Researcher: The site on this bacterial phosphotyrosine-protein phosphatase mixes charged helix surfaces with nonpolar side chains and exposed loop backbone. How does a nanobody cover the greasy parts without leaving polar groups stripped of water and short of partners?

The target sequence is: MSHPYSLKSLPHAPGVLIFTPCPGTQTSALAESLDTLKQAGAVALVTLMSDAELQENGVAQLGIAAKQHGLEWFQLPIEDDQAPDQNFEARLGEIRHQLDALLASNKALAIHCKGGSGRTGLFAARLLIESGMPRREAIAWVQELRPRAIQKPAHINYINQFGED

The starting nanobody is: EVQLVESGGGLVQPGGSLRLSCAASGFNFGVYIMSWVRQAPGKGLEWVATIYPSNGYKDYVDSVKGRFTISRDNAKKSLYLQMNSLRAEDTAVYYCARGNHLFLEGLYRGQGTLVTVSS

Computed backbone of the complex, before any changes:
Amino acid sequence: MSHPYSLKSLPHAPGVLIFTPCPGTQTSALAESLDTLKQAGAVALVTLMSDAELQENGVAQLGIAAKQHGLEWFQLPIEDDQAPDQNFEARLGEIRHQLDALLASNKALAIHCKGGSGRTGLFAARLLIESGMPRREAIAWVQELRPRAIQKPAHINYINQFGED
Amino acid sequence: EVQLVESGGGLVQPGGSLRLSCAASGFNFGVYIMSWVRQAPGKGLEWVATIYPSNGYKDYVDSVKGRFTISRDNAKKSLYLQMNSLRAEDTAVYYCARGNHLFLEGLYRGQGTLVTVSS
């Protein structure tokens, strides 16, 4: 079985988002998982897991492996089932323009957490809202791919701080 | 209510300079990506420049690089565009917009300020 993913073009904008569970933690080995994402068109990988969480899941070398497969790698940890914290905000603030440039150049950005749903969907909604999409539209777009995203109170409260309905 | 109010437009000769201002209110200005976009007579919207809130990164359309400078003052909730070495093709209504060039047509923007570059 190949590494699973969902791919969707942005509405009325260039670029593609790929939602995926953690490479190397499904039925495919890490290298095969990253090849699958590269073949799907990913040029960059955003990892929403900490180094500790990556180690717990047997993929401590994820970042090195991603770079070896030709993927630009960004790590923006979000604790499972929690809202992003100040460290997340600082890290995102430093690299956000690079993510936007990739999407604007009609490239594909792969985003993952452990399961590829909760934290992954929350992050995607955050990007869309701050790029100018109405909050309700951004959440609906994400939930078409991951219906269970943005269902926990911490995530709902977090995302409601951005944009307008 | 979210509001963006542009000012500073006018008539200027080629080679001249103008400084556009945008007063923002009704939202947390300091955490938003902000842009200038413009619309020449009879044309569609064109993205001009973007400034990011956290690291201050600035990006420009190629045709204005080296001539235009975007800046912001988060304490004053204000966005600026310094336009130097103006050319006839810069003639347009200039809009202050919330967001980046990714969703150009859907950006929330103000009423605009007209810049006319003519002899």
């Amino acid at each position: 079985m190949s590494h699973p993913y969902s791919l969707k073009s942005l509405p009325h904008a260039p670029g593609v988002l790929i939602f995926t569970p953690c490479p190397g933690t499904q039925t495919s080995a890490l290298a095969e998982s990253l090849d699958t994402l590269k073949q799907a068109g990913a040029v960059a990988l955003v990892t929403l897991m900490s180094d500790a969480e990556l180690q717990e899941n047997g993929v401590a070398q994820l970042g090195i492996a991603a770079k070896q497969h030709g993927l630009e790698w960004f790590q923006l940890p979000i604790e499972d089932d929690q809202a992003p914290d100040q460290n997340f905000e600082a890290r995102l603030g430093e690299i956000r323009h690079q993510l936007d440039a990739l999407l604007a150049s009609n490239k594909a950005l792969a985003i993952h957490c452990k399961g590829g749903s909760g934290r992954t969907g929350l992050f995607a909604a955050r990007l869309l809202i701050e790029s100018g999409m109405p909050r309700r539209e951004a959440i609906a777009w994400v939930q078409e791919l991951r219906p269970r995203a943005i269902q926990k109170p911490a995530h709902i409260n977090y995302i409601n701080q951005f944009g307008e309905d | 209510e979210v509001q963006l109010v542009e000012s500073g437009g006018g008539l200027v000769q080629p080679g001249g300079s103008l400084r556009l201002s945008c007063a923002a209110s009704g939202f947390n200005f300091g955490v938003y990506i902000m842009s200038w976009v413009r619309q020449a007579p009879g044309k569609g919207l064109e993205w001009v420049a973007t400034i990011y809130p956290s690291n201050g990164y600035k990006d420009y359309v190629d045709s204005v690089k080296g001539r235009f400078t975007i800046s912001r003052d988060n304490a004053k909730k204000s966005l600026y565009l310094q336009m130097n070495s103006l050319r006839a093709e810069d003639t347009a209504v200039y809009y202050c917009a919330r967001g980046n060039h990714l969703f150009l047509e859907g950006l929330y923007r103000g009423q605009g300020t007209l810049v006319t570059v003519s002899s």

Modeller: We can take one substitution at a time, comparing each variant with the working design, meaning the best so far. All structures and outcomes here are computed, not measured by experiment.

Researcher: The binder's G99, in CDR3, only grazes target E130 and S131. With G99->D, is binding tightened or loosened?

Modeller: Loosened a great deal, by the look of the prediction. No reliable pose emerges, so the new contacts are unknown. Aspartate may crowd a spot suited to glycine, or its charge may repel target E130.

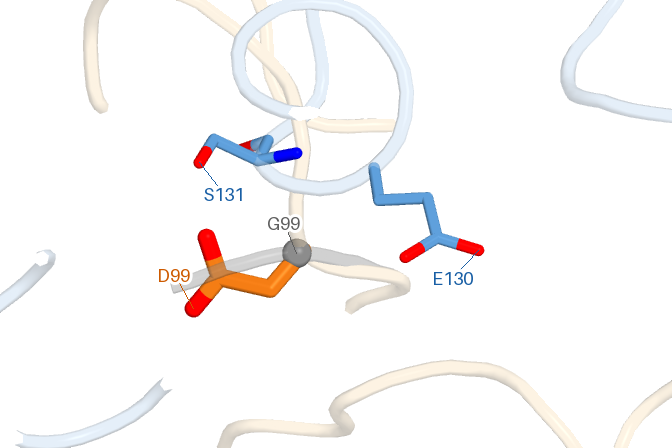
G99->D laid onto the earlier pose near target E130 and S131, with the old residue gray, the new one orange and target residues blue. The close-ups each come from a single predicted structure, whose polar contacts are dashed; the text follows the consensus of the predictions, so the two can differ.

Researcher: Further along CDR3, L102 rests against target L10, A13, P14 and L103. Is L102->A a good or bad idea for binding?

Modeller: Bad idea; predicted binding drops sharply. The binder shifts, bringing the alanine against target H12 and CDR1 against target E130, while binder Y52 loses its hold on target R96, H97 and D100. Leucine's nonpolar bulk probably anchors the whole pose.

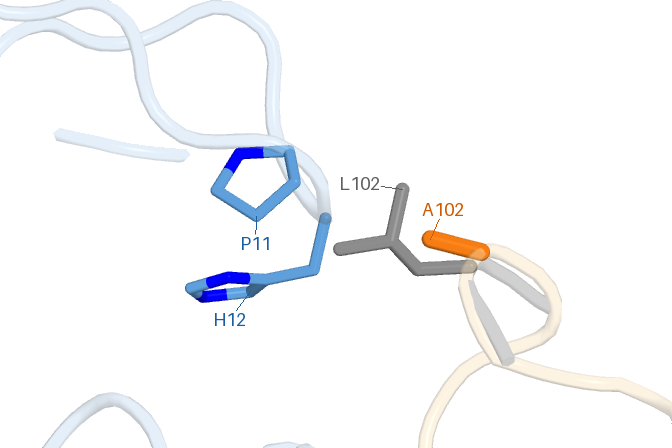
L102->A with target P11 and H12, the old binder laid onto the new pose.

Researcher: The binder's N100, also in CDR3, hydrogen-bonds to target D100 and pairs backbone to backbone with target S131. Would the N100->G variant outcompete the working design?

Modeller: Yes, the predictions suggest it would, and it becomes the working design. Both bonds give way to one backbone-to-backbone hydrogen bond with target E130. Glycine allows backbone angles that other residues resist, so the loop may settle more comfortably.

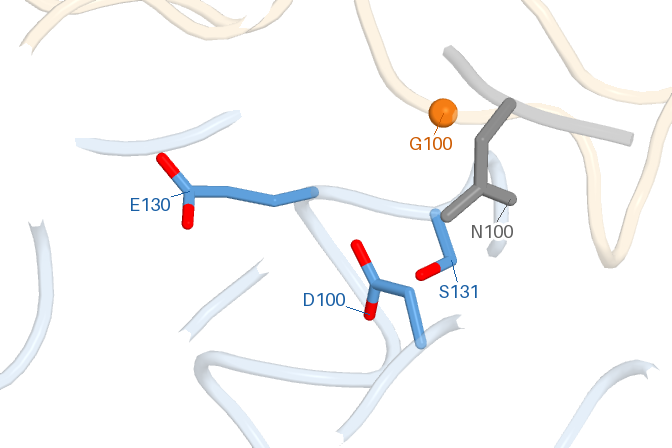
N100->G with target D100, E130 and S131.

Researcher: In CDR2, Y52 lies against target R96, H97 and D100, and hydrogen-bonds to that aspartate. Should I expect Y52->W to boost binding?

Modeller: No, expect a steep decline. The variant cannot be placed with confidence. Tryptophan is still aromatic, but it is larger and lacks the hydroxyl, so it probably cannot reproduce tyrosine's fit against this helix.

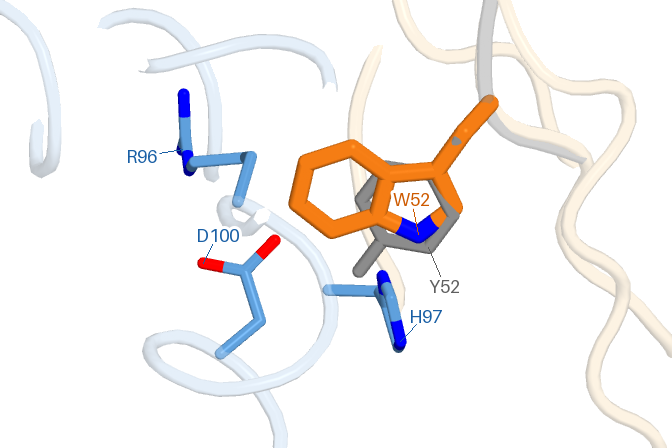
Y52->W laid onto the earlier pose, with target R96, H97 and D100.

Researcher: At the base of CDR3, R98 forms a salt bridge with target E164. Does R98->N tighten or loosen binding?

Modeller: It loosens it, as modelled. Asparagine finds no lasting partner. Binder V2 picks up target E164 and binder Y32 and I33 reach target E130, while Y32 loses its bond to the backbone of target Q161. These new contacts apparently cannot replace the charge pair.

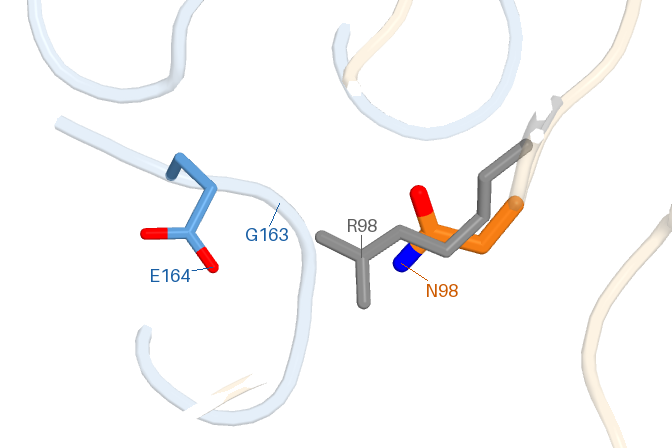
R98->N with target G163 and E164.

Researcher: And replacing that same salt-bridging arginine through R98->L: good idea or bad?

Modeller: Bad idea; computed binding falls a long way. Leucine makes no consistent contact with the target. A hydrocarbon side chain offers a carboxylate neither charge nor hydrogen bonds, which likely accounts for the loss.

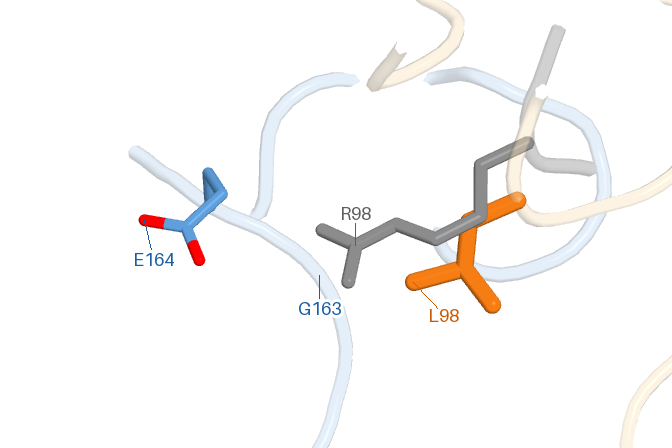
R98->L with target G163 and E164.

Researcher: Would R98->H, again changing the partner of target E164, outcompete the working design?

Modeller: No, it is predicted to lose by a wide margin. Histidine touches target G163, binder V2 and Y32 gain target E164 and E130 respectively, and Y32's bond to target Q161 goes. Histidine is short and mostly uncharged at neutral pH. All three replacements lose the salt bridge, the likely common cause, though the contacts don't explain why asparagine costs least.

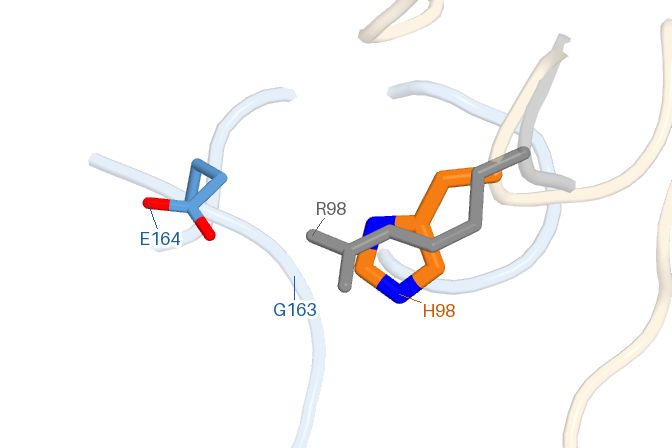
R98->H with target G163 and E164.

Researcher: With N100->G in place, binder L102 sits against target P14, L103, A104 and S131. Should I expect a boost from L102->A in this setting?

Modeller: No, expect a decline. Alanine again meets target H12 in a shifted pose. Binder V31 gains target R96 and E130, and binder Y32 trades target Q161 for E130, but binder I33 and Y52 come off target R96. A methyl group seems too small to hold the loop in position.

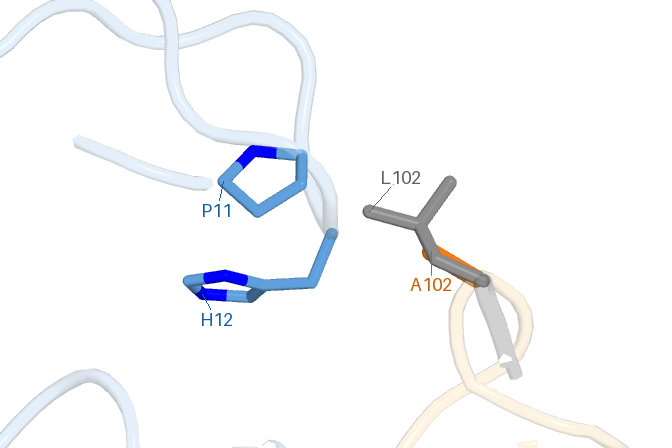
L102->A in the glycine-bearing design, with target P11 and H12 and the old binder laid onto the new pose.

Researcher: With L102->V, against those same four target residues, is binding tighter or looser?

Modeller: Much looser, going by the prediction, and there is no trustworthy pose to inspect. Valine is nonpolar but shorter, and it branches next to the backbone. Taken with alanine, this suggests the patch needs leucine's reach and shape as well as its greasiness.

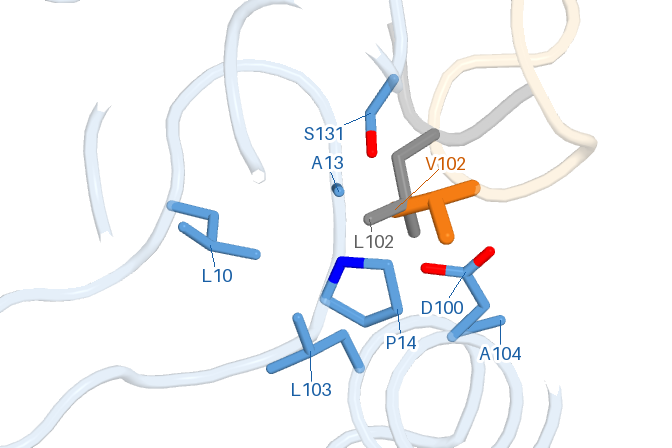
L102->V with target L10, A13, P14, D100, L103, A104 and S131.

Researcher: In CDR2, Y57 leans on target H97. Is Y57->S a good or bad idea?

Modeller: Bad idea; predicted binding drops. Serine still touches that histidine, while binder Y32 loses a hydrogen bond to the backbone of target G163. A broad aromatic ring probably covers the histidine better than a small polar group can.

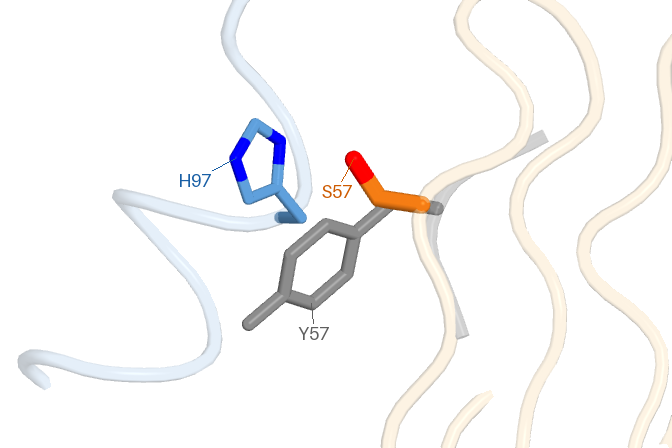
Y57->S with target H97.

Researcher: The binder's G106, in CDR3, just brushes target G132. Would G106->N outcompete the working design?

Modeller: Plausibly not; they look evenly matched in the predictions, so glycine stays. Asparagine reaches target P134, but binder L107 leaves target G132 and binder Y32 loses its bond to target Q161. The gain and losses may cancel.

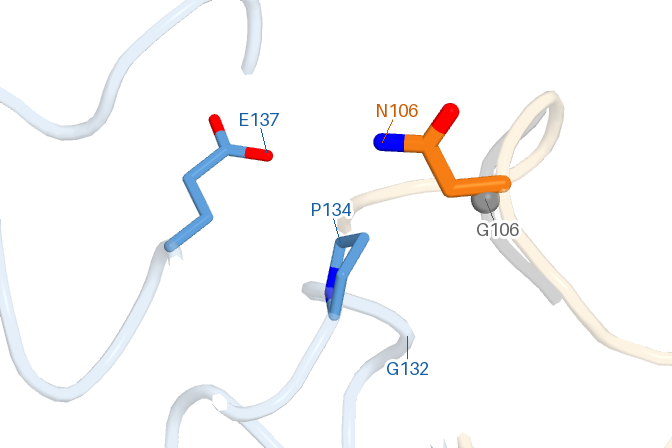
G106->N with target G132, P134 and E137.

Researcher: In CDR1, V31 has only glancing contact with target E130. Should I expect V31->S to boost binding?

Modeller: No, expect essentially no change, and valine is kept. Serine has no persistent contact with the target. This position seems to lie at the rim, with little to lose.

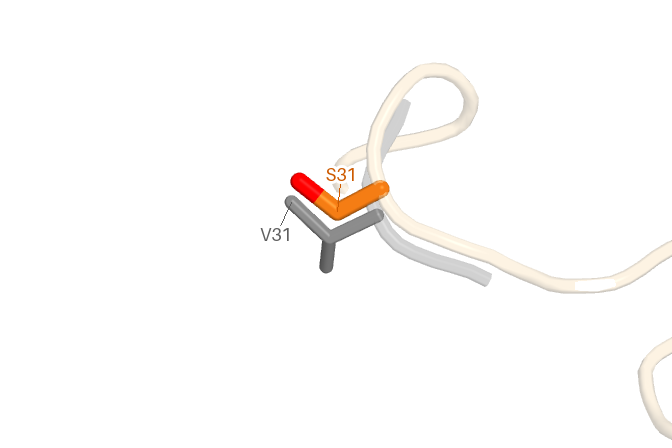
V31->S, with no target residue close enough to be drawn.

Researcher: In CDR2, S54 sits against target G93. With S54->M, is binding tightened or loosened?

Modeller: Tightened, by the look of the model, so it joins N100->G in the working design. Methionine contacts the same glycine, and binder Y32 loses its bond to target G163. The contacts alone don't explain the gain, but a glycine leaves an open spot on a helix that a flexible, nonpolar side chain might cover better.

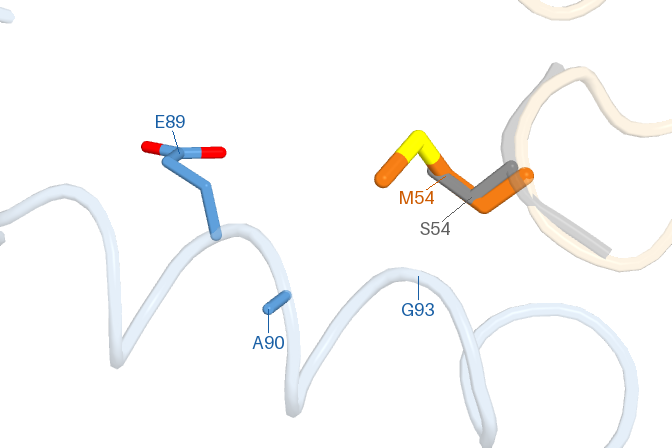
S54->M with target E89, A90 and G93.

Researcher: Binder Y52 still lies across target R96, H97 and D100, hydrogen-bonded to the aspartate. Y52->F: good idea or bad?

Modeller: Bad idea; predicted binding drops heavily, and no dependable pose is found. Phenylalanine removes only the hydroxyl. Since tryptophan lacks it too, its bond to target D100 is probably central to what tyrosine contributes.

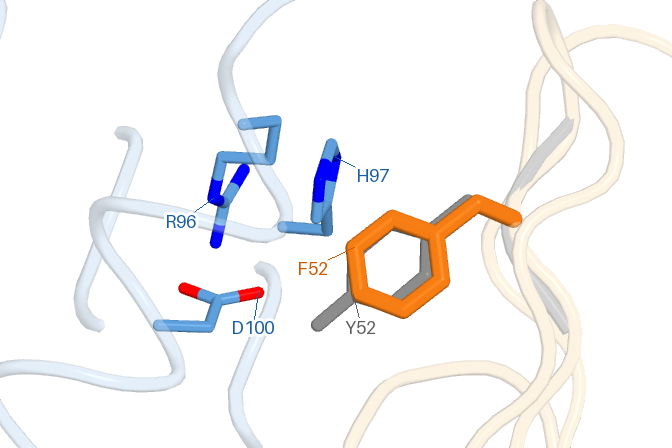
Y52->F laid onto the earlier pose, with target R96, H97 and D100.

Researcher: Back at binder G106, which hardly meets target G132, would G106->Q outcompete the working design?

Modeller: Plausibly not; modelled binding is about level, and the substitution is not kept. Glutamine touches target P134 and hydrogen-bonds to target E137, and binder Y32 regains its bond to target G163. Exposed hydrogen bonds often just replace bonds to water, which may be why these add so little.

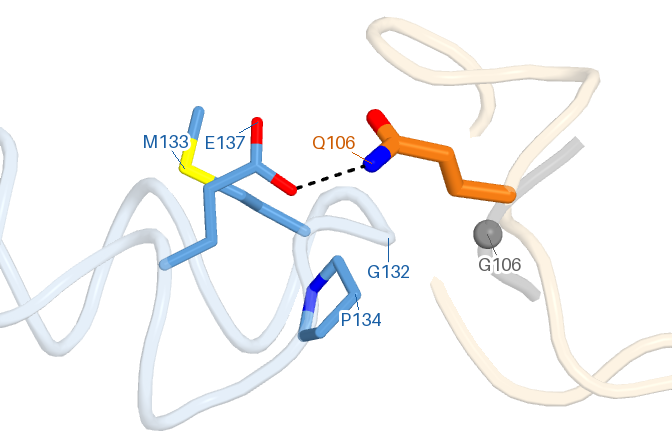
G106->Q with target G132, M133, P134 and E137.

Researcher: Should I expect a boost from Y57->Q, where the binder's ring meets target H97?

Modeller: No, expect a decline. Glutamine keeps contact with the histidine, as serine does. Neither a short nor a longer polar side chain matches tyrosine, which points to the ring as the useful feature.

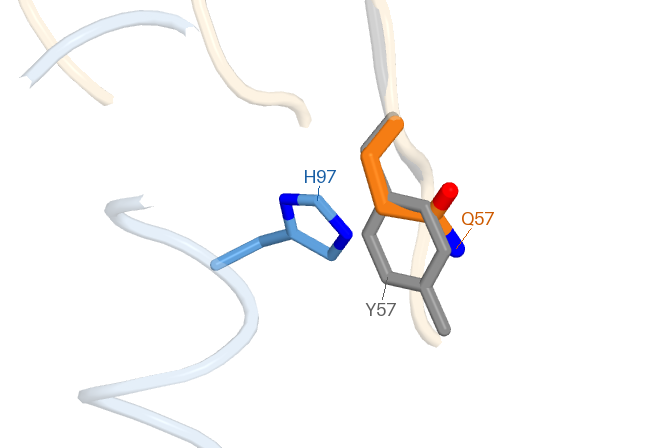
Y57->Q with target H97.

Researcher: Which design comes out best overall?

Modeller: The one carrying N100->G and S54->M. It is predicted to bind better than the start, and its interface is modelled with confidence.

Its sequence is: EVQLVESGGGLVQPGGSLRLSCAASGFNFGVYIMSWVRQAPGKGLEWVATIYPMNGYKDYVDSVKGRFTISRDNAKKSLYLQMNSLRAEDTAVYYCARGGHLFLEGLYRGQGTLVTVSS

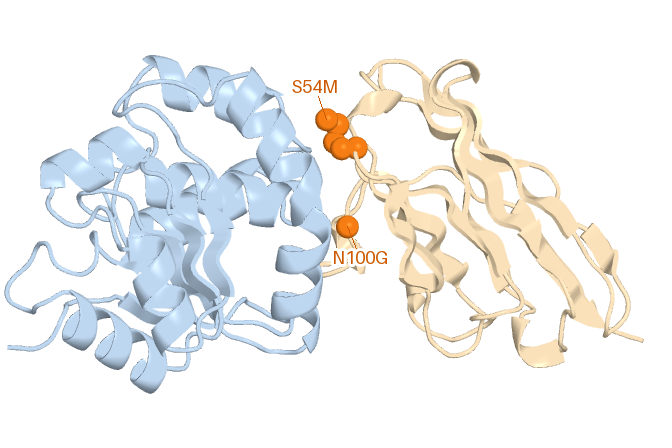
The whole final complex, with the target pale blue, the binder pale orange and the residues changed by N100->G and S54->M as orange spheres.

Researcher: So what does this target want from a binder?

Modeller: The predictions favor three anchors on the binder: tyrosine at 52, with its hydroxyl on target D100; arginine at 98, paired with target E164; and leucine at 102, against target P14, L103, A104 and S131. Around them, they favor an aromatic ring at 57 against target H97, methionine at 54 over target G93, and glycine at 100, whose backbone bonds to that of target E130.

Binder F103 also spreads across a largely nonpolar patch that includes target L10, L128 and M133, and binder N55 hydrogen-bonds to target E94 and H97, though no variant tests either.

The predictions argue against aspartate at binder position 99, shortening the leucine at 102, and giving up the hydroxyl at 52, the ring at 57 or the charge at 98. Binder positions 31 and 106 tolerate the polar substitutions tried, but gain nothing in predicted binding. Keeping the anchors matched in shape and chemistry appears to matter more than adding contacts at the rim.